# Side-chain swaps in a minibinder against a Frankiaceae GAF domain protein

The target is a GAF domain protein from Frankiaceae.

Target sequence: MTYDPGDVAAEIVLALRLRLDADRVTLRLDTPGMNFPCAAESTAPGVRAMTTDNSLDQRGAATAQWIMATRQVLVQPDLTAVDPAPPQPLMDVYGVRAQMLAPVVVADVVTGWLSAHSLRPRPWTEDDAATIKAAATVTAQRIDEVRAGPGYTRWLA

Starting binder sequence: SAARRRRDWRRLQRLFAEALRRSLDPAFASADPAARRARRRLIVAIISAKIDLAVEGMLGDVIRYADRMIRSAKGEGYSEVVLLRLAGMIY

The two are predicted to dock like this:
Amino acid sequence: MTYDPGDVAAEIVLALRLRLDADRVTLRLDTPGMNFPCAAESTAPGVRAMTTDNSLDQRGAATAQWIMATRQVLVQPDLTAVDPAPPQPLMDVYGVRAQMLAPVVVADVVTGWLSAHSLRPRPWTEDDAATIKAAATVTAQRIDEVRAGPGYTRWLA
Amino acid sequence: SAARRRRDWRRLQRLFAEALRRSLDPAFASADPAARRARRRLIVAIISAKIDLAVEGMLGDVIRYADRMIRSAKGEGYSEVVLLRLAGMIY
Repeated sequence: MTYDPGDVAAEIVLALRLRLDADRVTLRLDTPGMNFPCAAESTAPGVRAMTTDNSLDQRGAATAQWIMATRQVLVQPDLTAVDPAPPQPLMDVYGVRAQMLAPVVVADVVTGWLSAHSLRPRPWTEDDAATIKAAATVTAQRIDEVRAGPGYTRWLA
Repeated sequence: SAARRRRDWRRLQRLFAEALRRSLDPAFASADPAARRARRRLIVAIISAKIDLAVEGMLGDVIRYADRMIRSAKGEGYSEVVLLRLAGMIY
């Protein structure tokens, strides 16, 4: 039997998308030899998926570098004039007009991030930012639990 | 008190973590599509609750919400399930 290390990744992005009422949520995780592949994606009906798109330079993106350096949630309510700028295809191909990125930190390393997208400008609230930050924390906790293996259930006693 | 709220919060985190682990146990996997959908919905609900507990200040908001719901329930006959859920979140 083989377990997927991201065994709840799909449920995390779905839960977060529903809570935010976002158009898309993605989880990207650092994988050796790859450029932060999409581990999971949830889209609202009619929204184009980006799971298999390898054309974006995720590691080189100014937005990704910003959250890695600051370890803060990036909140961008209108992508038409922002700093750091997103990869151009995010707007041109996928129609994203607003986003948040939240770093997933495991063992003091940014191992990936959650992204929330809106196809329209969206004034993300403080509660929205806290929600994606909390989802990143839950993601990091689950990664730690999976890495810890069989012994983690003893904490329930 | 702050110490009691911290213990209750930790207990809820542990309960949801165990509920998640049991929901992911492959021994309970099913080929039945309806059972698989129900299991996934349960996992999503557990993760949503864990997000709620992790949001800074959420416990305080839950207590205020529970207080409003308890007062309203006196006049409207809310189910025991709702009241028990609110009481459990306060603990």

Every structure and effect on binding described here is a computed prediction, plausible at best and not measured.

## Binder helix 2 and the target face around E11 and R19

The first candidate, I51L in binder helix 2, is predicted to boost binding. The isoleucine lies against target R19 and A135, whereas leucine keeps A135 and reaches target L16, T131 and A134. Leucine branches farther from the backbone, which may suit this largely nonpolar patch. Elsewhere, binder L24 meets target R142 and binder V55 meets target D127, while binder A54 leaves target A134. This candidate becomes the working design.

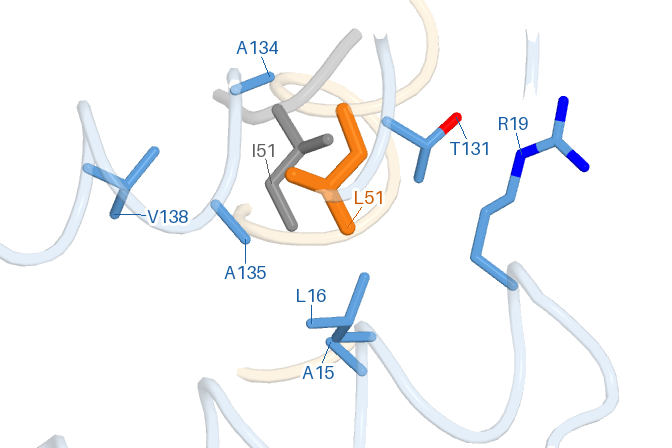
The I51L swap near target L16, R19, T131, A134 and A135, with the old side chain gray, the new one orange and the target's residues blue. Here and below, any dashes link polar atoms that lie close in one sampled model; the text counts only contacts that most of the models share.

With V44R, predicted affinity falls sharply. Binder V44 rests against target E11 and A15, and with arginine there the complex has no reliable placement. Although a positive charge might seem a good partner for E11, the site probably lacks room for so long a side chain. Valine stays.

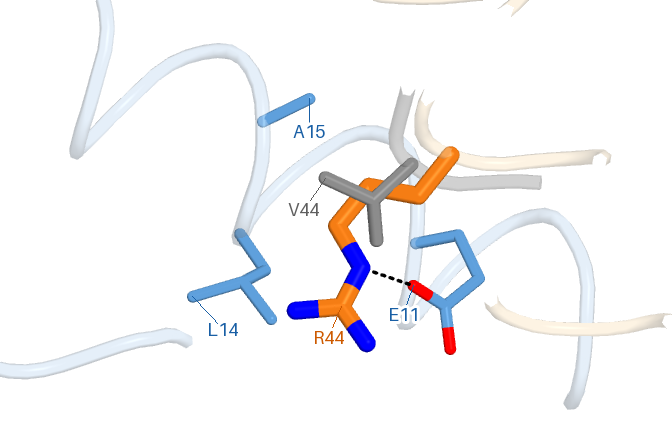
The V44R swap beside target E11, L14 and A15.

R40M is expected to hurt badly. Binder R40 both lies along target E11 and forms a salt bridge with it. Methionine offers a long, flexible chain but no charge, and the binder's position becomes uncertain. The charge pair therefore appears to matter, and R40 is retained.

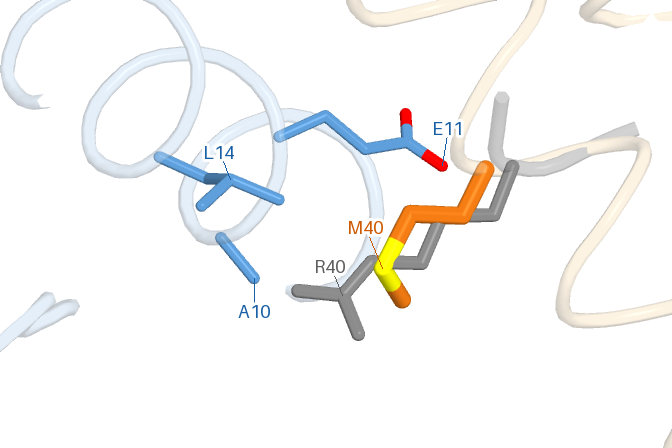
The R40M swap near target A10, E11 and L14.

S48F is computed to be strongly unfavorable. In the working design, binder S48 only grazes target A15, and the phenylalanine version cannot be docked with confidence. A light contact need not mean spare room: the helices may run too close here for an aromatic ring. The swap is dropped.

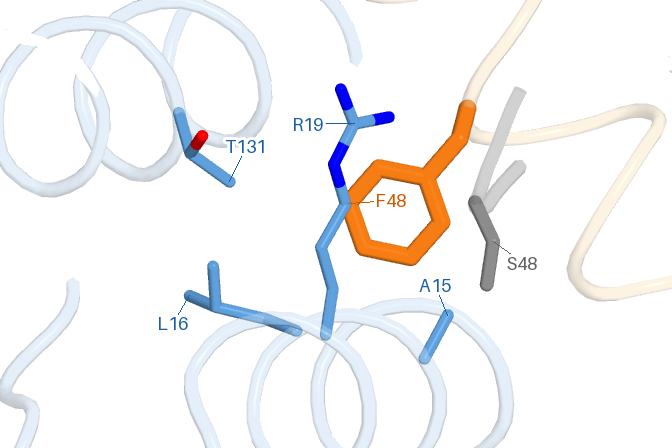
The S48F swap near target A15, L16, R19 and T131.

The combination R40Y/K50L/L51W/M58Q is predicted to diminish binding greatly. It removes the binder's salt bridge to target E11, replaces the lysine lying on target V138 and enlarges the leucine next to target A135. It also alters binder M58 in helix 3, which just brushes target R19. No dependable complex emerges, and the loss cannot be assigned to any single swap. None is kept.

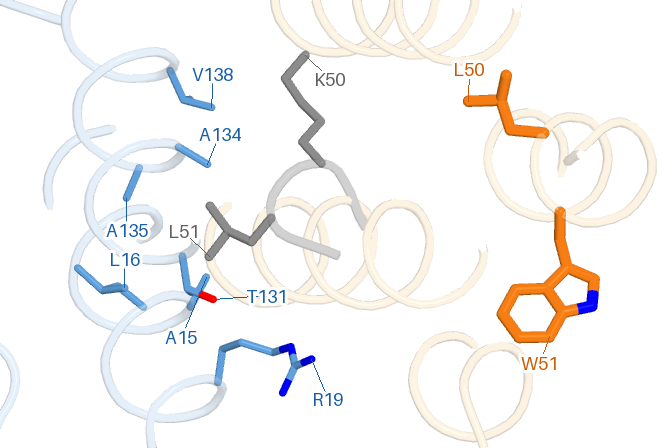
L51W and K50L, with the variant laid onto the earlier design's pose, near target L16, R19, T131, A134, A135 and V138.

Predicted affinity falls steeply with L51T. Binder L51 covers target L16, T131, A134 and A135, but threonine leaves the binding mode unresolved. Being shorter and partly polar, it probably underfills the patch and brings a hydroxyl into nonpolar surroundings. Leucine remains.

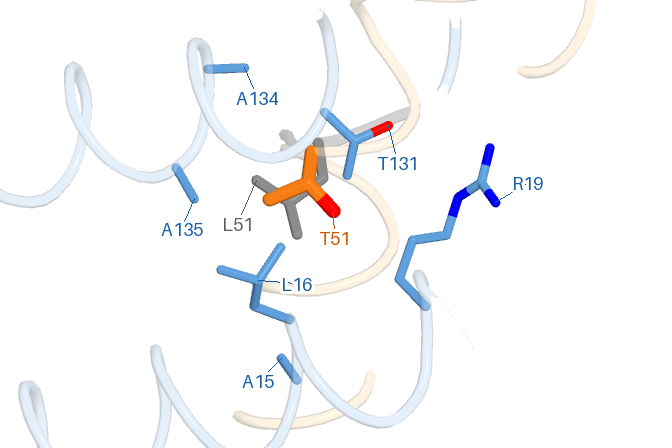
The L51T swap near target L16, T131, A134 and A135.

L51W, now on its own, is also expected to hurt severely. Tryptophan is hydrophobic, yet it yields no trustworthy arrangement in place of the leucine's contacts, presumably because its rigid rings are too large. This swap alone could account for the loss in the earlier combination, though that does not clear the other swaps. Position 51 seems to need a medium aliphatic side chain, and the working design is unchanged.

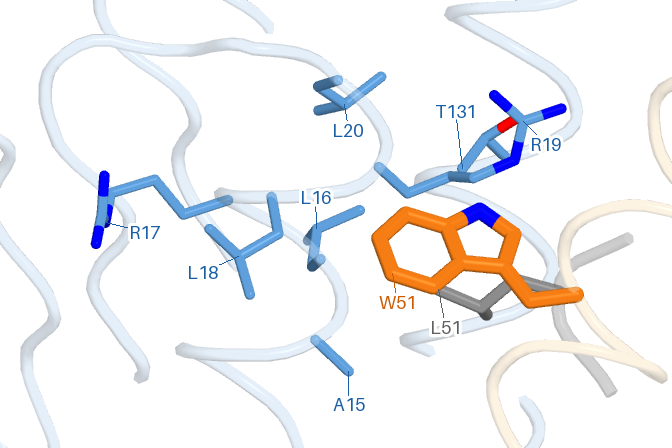
L51W, with the variant laid onto the earlier design's pose, near target A15, L16, R19 and T131.

For I47L, the computed effect is highly unfavorable. Binder I47 sits against target E11, I12 and A15, and with leucine the binder finds no convincing seat. The two residues match in size and are similarly hydrophobic, so the branching pattern is the likely cause. The same exchange that is favored at position 51 is rejected one helical turn away.

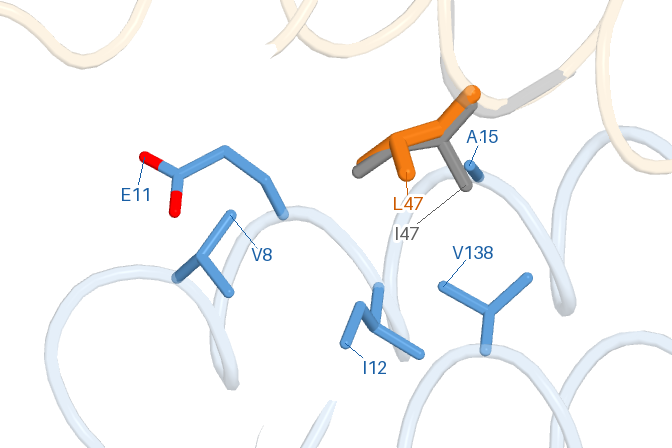
The I47L swap among target V8, E11, I12, A15 and V138.

V44M is predicted to diminish binding by a wide margin. The valine's contacts with target E11 and A15 give way to an ill-defined complex, as they do with arginine. Because methionine is uncharged, excess length is a better explanation for both results than charge. V44 stays in place.

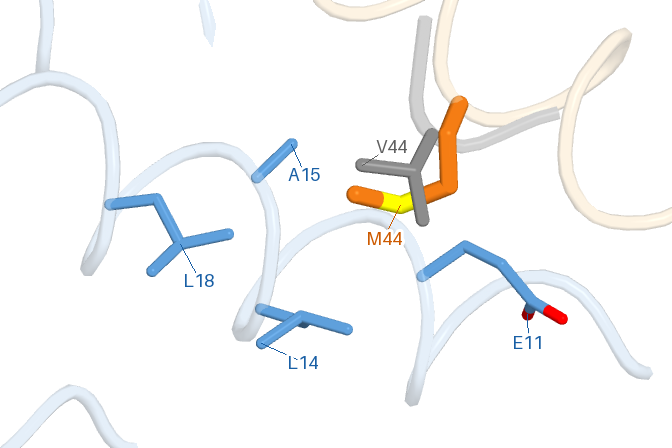
The V44M swap near target E11, L14, A15 and L18.

With R40Q/K50S/D52M/M58Y, predicted affinity again falls a long way. This candidate removes the salt bridges from binder R40 to target E11 and from binder D52 to target R19. It also shortens the side chain that lies on target V138 and puts a ring at binder position 58, near target R19. The resulting placement is unreliable. Lost charge pairing is a plausible cause, but the swaps are not separated, and all are discarded.

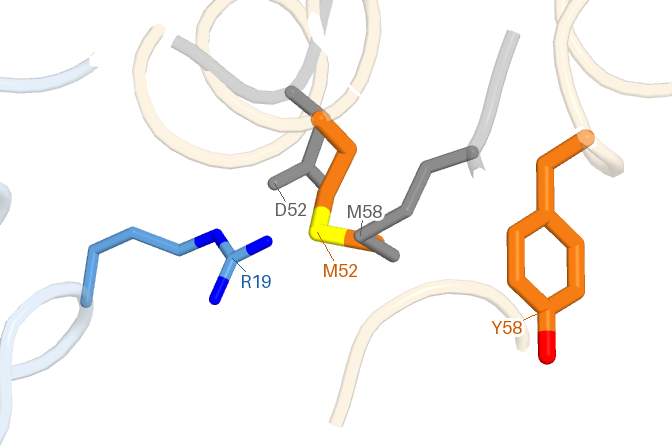
M58Y and D52M, with the variant laid onto the earlier design's pose, beside target R19.

D52A alone is computed to be very unfavorable. Binder D52 pairs with the positive charge of target R19, whereas alanine makes only a glancing contact. The result suggests that this salt bridge is a major support for helix 2, so the aspartate is kept.

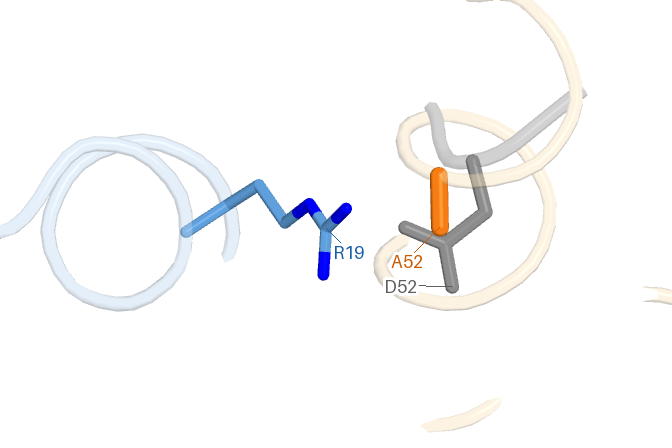
The D52A swap beside target R19.

## The binder loop at position 29

A29W is predicted to boost binding substantially. Binder A29 has no consistent contact with the target, but tryptophan reaches target Y3 in the N-terminal loop. A broad ring against a tyrosine can bury surface that alanine cannot reach.

The binder also shifts on the target. Binder V55 gains target A130, and binder L59 in helix 3 gains target T137 and V138. Binder L24 loses target V8 and R142, and binder L51 loses target L16. The benefit may thus reflect the new seating as well as the aromatic contact. A29W joins I51L in the working design.

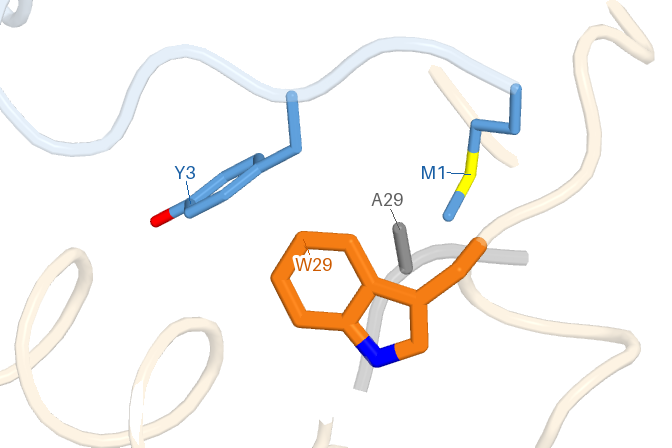
The A29W swap near target M1 and Y3.

## The C-terminal regions of binder and target

Y91F, at the binder's last residue, is expected to hurt considerably. The tyrosine lies against target W155, while the phenylalanine holds no lasting contact. The binder moves again, with its L59 leaving target T137 and V138 and its I63 leaving target Q141. Contacts return from binder L24, L51 and V55 to target R142, T131 and D127, respectively, but evidently do not compensate. The contacts do not explain why losing a hydroxyl has so large an effect. The working design keeps Y91.

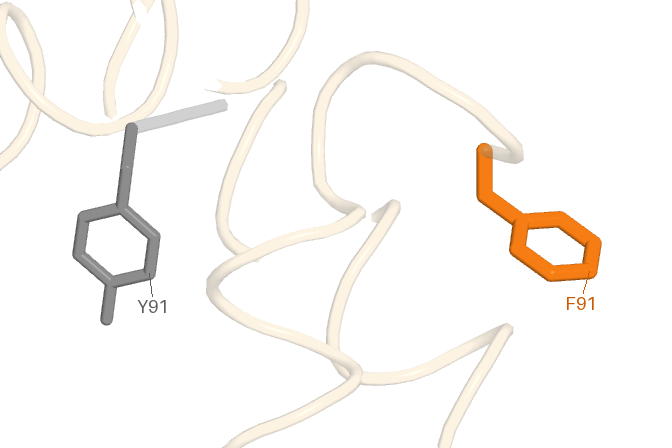
The Y91F swap, with the old binder laid onto the new pose and no target residue close enough to be drawn.

L84E, in binder helix 4, makes predicted affinity fall markedly. Leucine rests on the ring of target Y152, and glutamate makes no stable contact in its place. Binder L83 also loses target L156, and binder Y91 loses target W155. A charge in this hydrophobic cluster probably loosens the surrounding contacts, and the swap is not adopted.

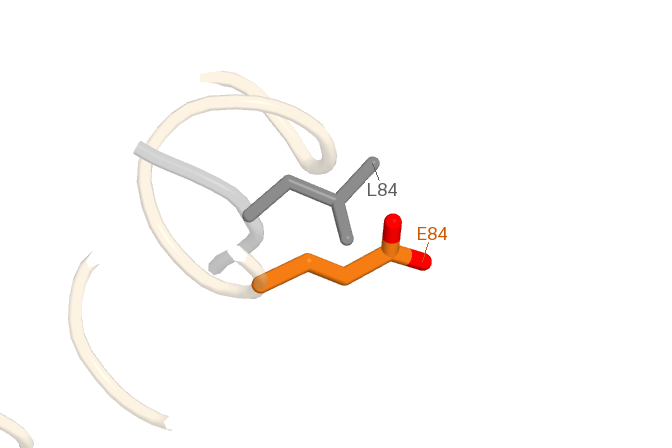
The L84E swap, with the old binder laid onto the new pose and no target residue near enough to be shown.

## Helix 2 together with the binder's C-terminal half

V44P/I70V/E80R/L84A is computed to be strongly unfavorable. Binder P44 keeps the valine's contacts with target E11, L14 and A15, and binder V70 still meets target W155. However, binder R80 loses the glutamate's contact with target L156, and binder A84 only skims target P5 and Y152. Binder I43 gains target Y3, but the salt bridge from binder R40 to target E11 disappears.

Proline may distort helix 2, and the helix 4 swaps may weaken the hydrophobic cluster, but their separate effects are unknown. The working design stays as it is.

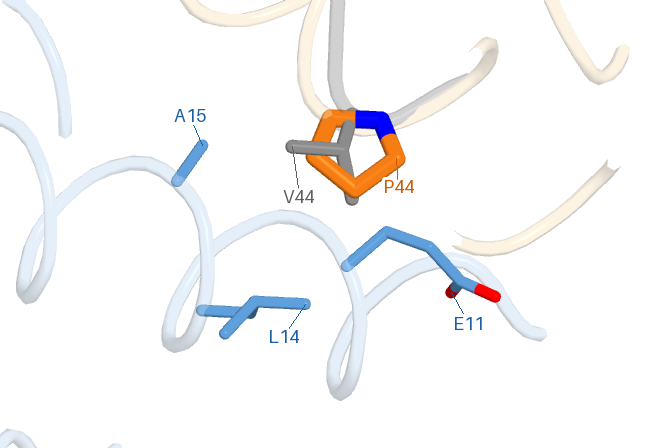
The V44P swap beside target E11, L14 and A15.

A38R/L51I/E80A/Y91F is expected to help binding. Binder position 38 has no regular target contact before or after. Restoring isoleucine at binder position 51 keeps target A135 but gives up the R19 and A134 contacts that leucine makes in the current pose. Binder A80 touches target L156, as the glutamate does.

Binder F91 now lies against target E145 and Y152 as well as W155, and it forms a backbone hydrogen bond with target Q141. Binder K50 also gains a hydrogen bond to target Q141, and binder K74 gains one to the backbone of target W155. These additions may outweigh the reduced contact at position 51, but no single swap can be credited. Since Y91F alone is predicted to hurt, its effect appears to depend on the accompanying swaps. The whole set is carried forward.

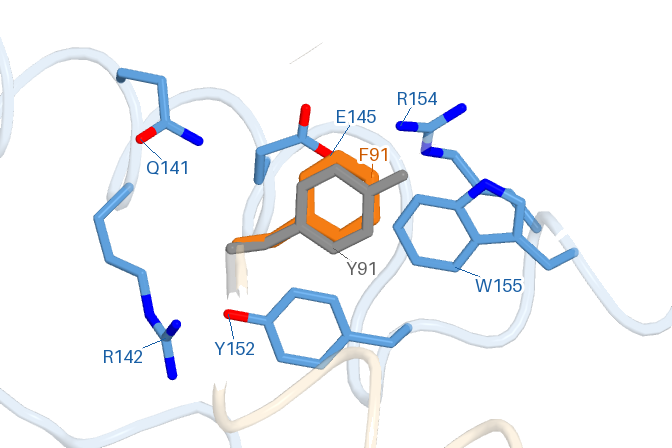
The Y91F swap among target Q141, R142, E145, Y152, R154 and W155.

## The assembled interface

This last candidate is the best design overall. It differs from the start by A29W/A38R/E80A/Y91F, with position 51 back to isoleucine. Its interface is modelled with confidence, and its predicted binding is far better than that of the starting design.

Final binder sequence: SAARRRRDWRRLQRLFAEALRRSLDPAFWSADPAARRRRRRLIVAIISAKIDLAVEGMLGDVIRYADRMIRSAKGEGYSAVVLLRLAGMIF

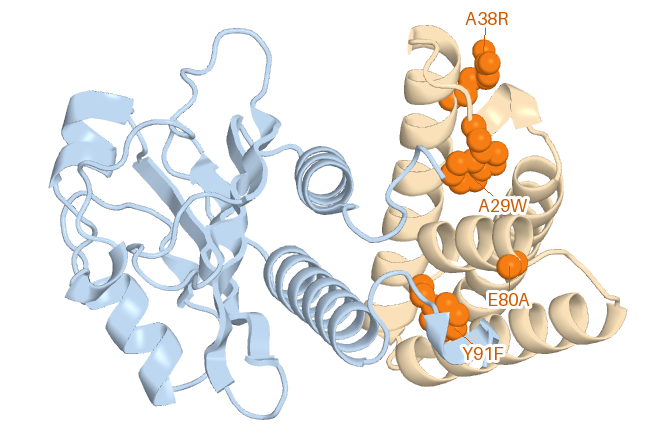
The whole final complex, with the target pale blue, the binder pale orange and the side chains that differ from the start as orange spheres.

The predictions favor a binder helix 2 held by complementary charges, with arginine at 40 for target E11 and aspartate at 52 for target R19. Between them, the target surface around A15 appears to demand a close fit: valine at binder position 44, isoleucine at 47 and a small residue such as serine at 48. Binder position 51 suits leucine or isoleucine against target A135.

Beyond that helix, the predictions favor tryptophan at binder position 29 for target Y3, and a hydrophobic surface including L84 for target Y152, W155 and L156. An aromatic residue at binder position 91 joins this cluster, with the choice of tyrosine or phenylalanine depending on context. Binder L59 and I63 on the target's T137 to Q141 stretch, and the hydrogen bonds from binder K50 and K74, also contribute contacts, though none is tested alone.

The changes to avoid, according to these predictions, are removing either salt bridge, lengthening position 44, altering the branching at 47, placing a large ring at 48 or 51, making 51 small and polar, and putting a negative charge at 84.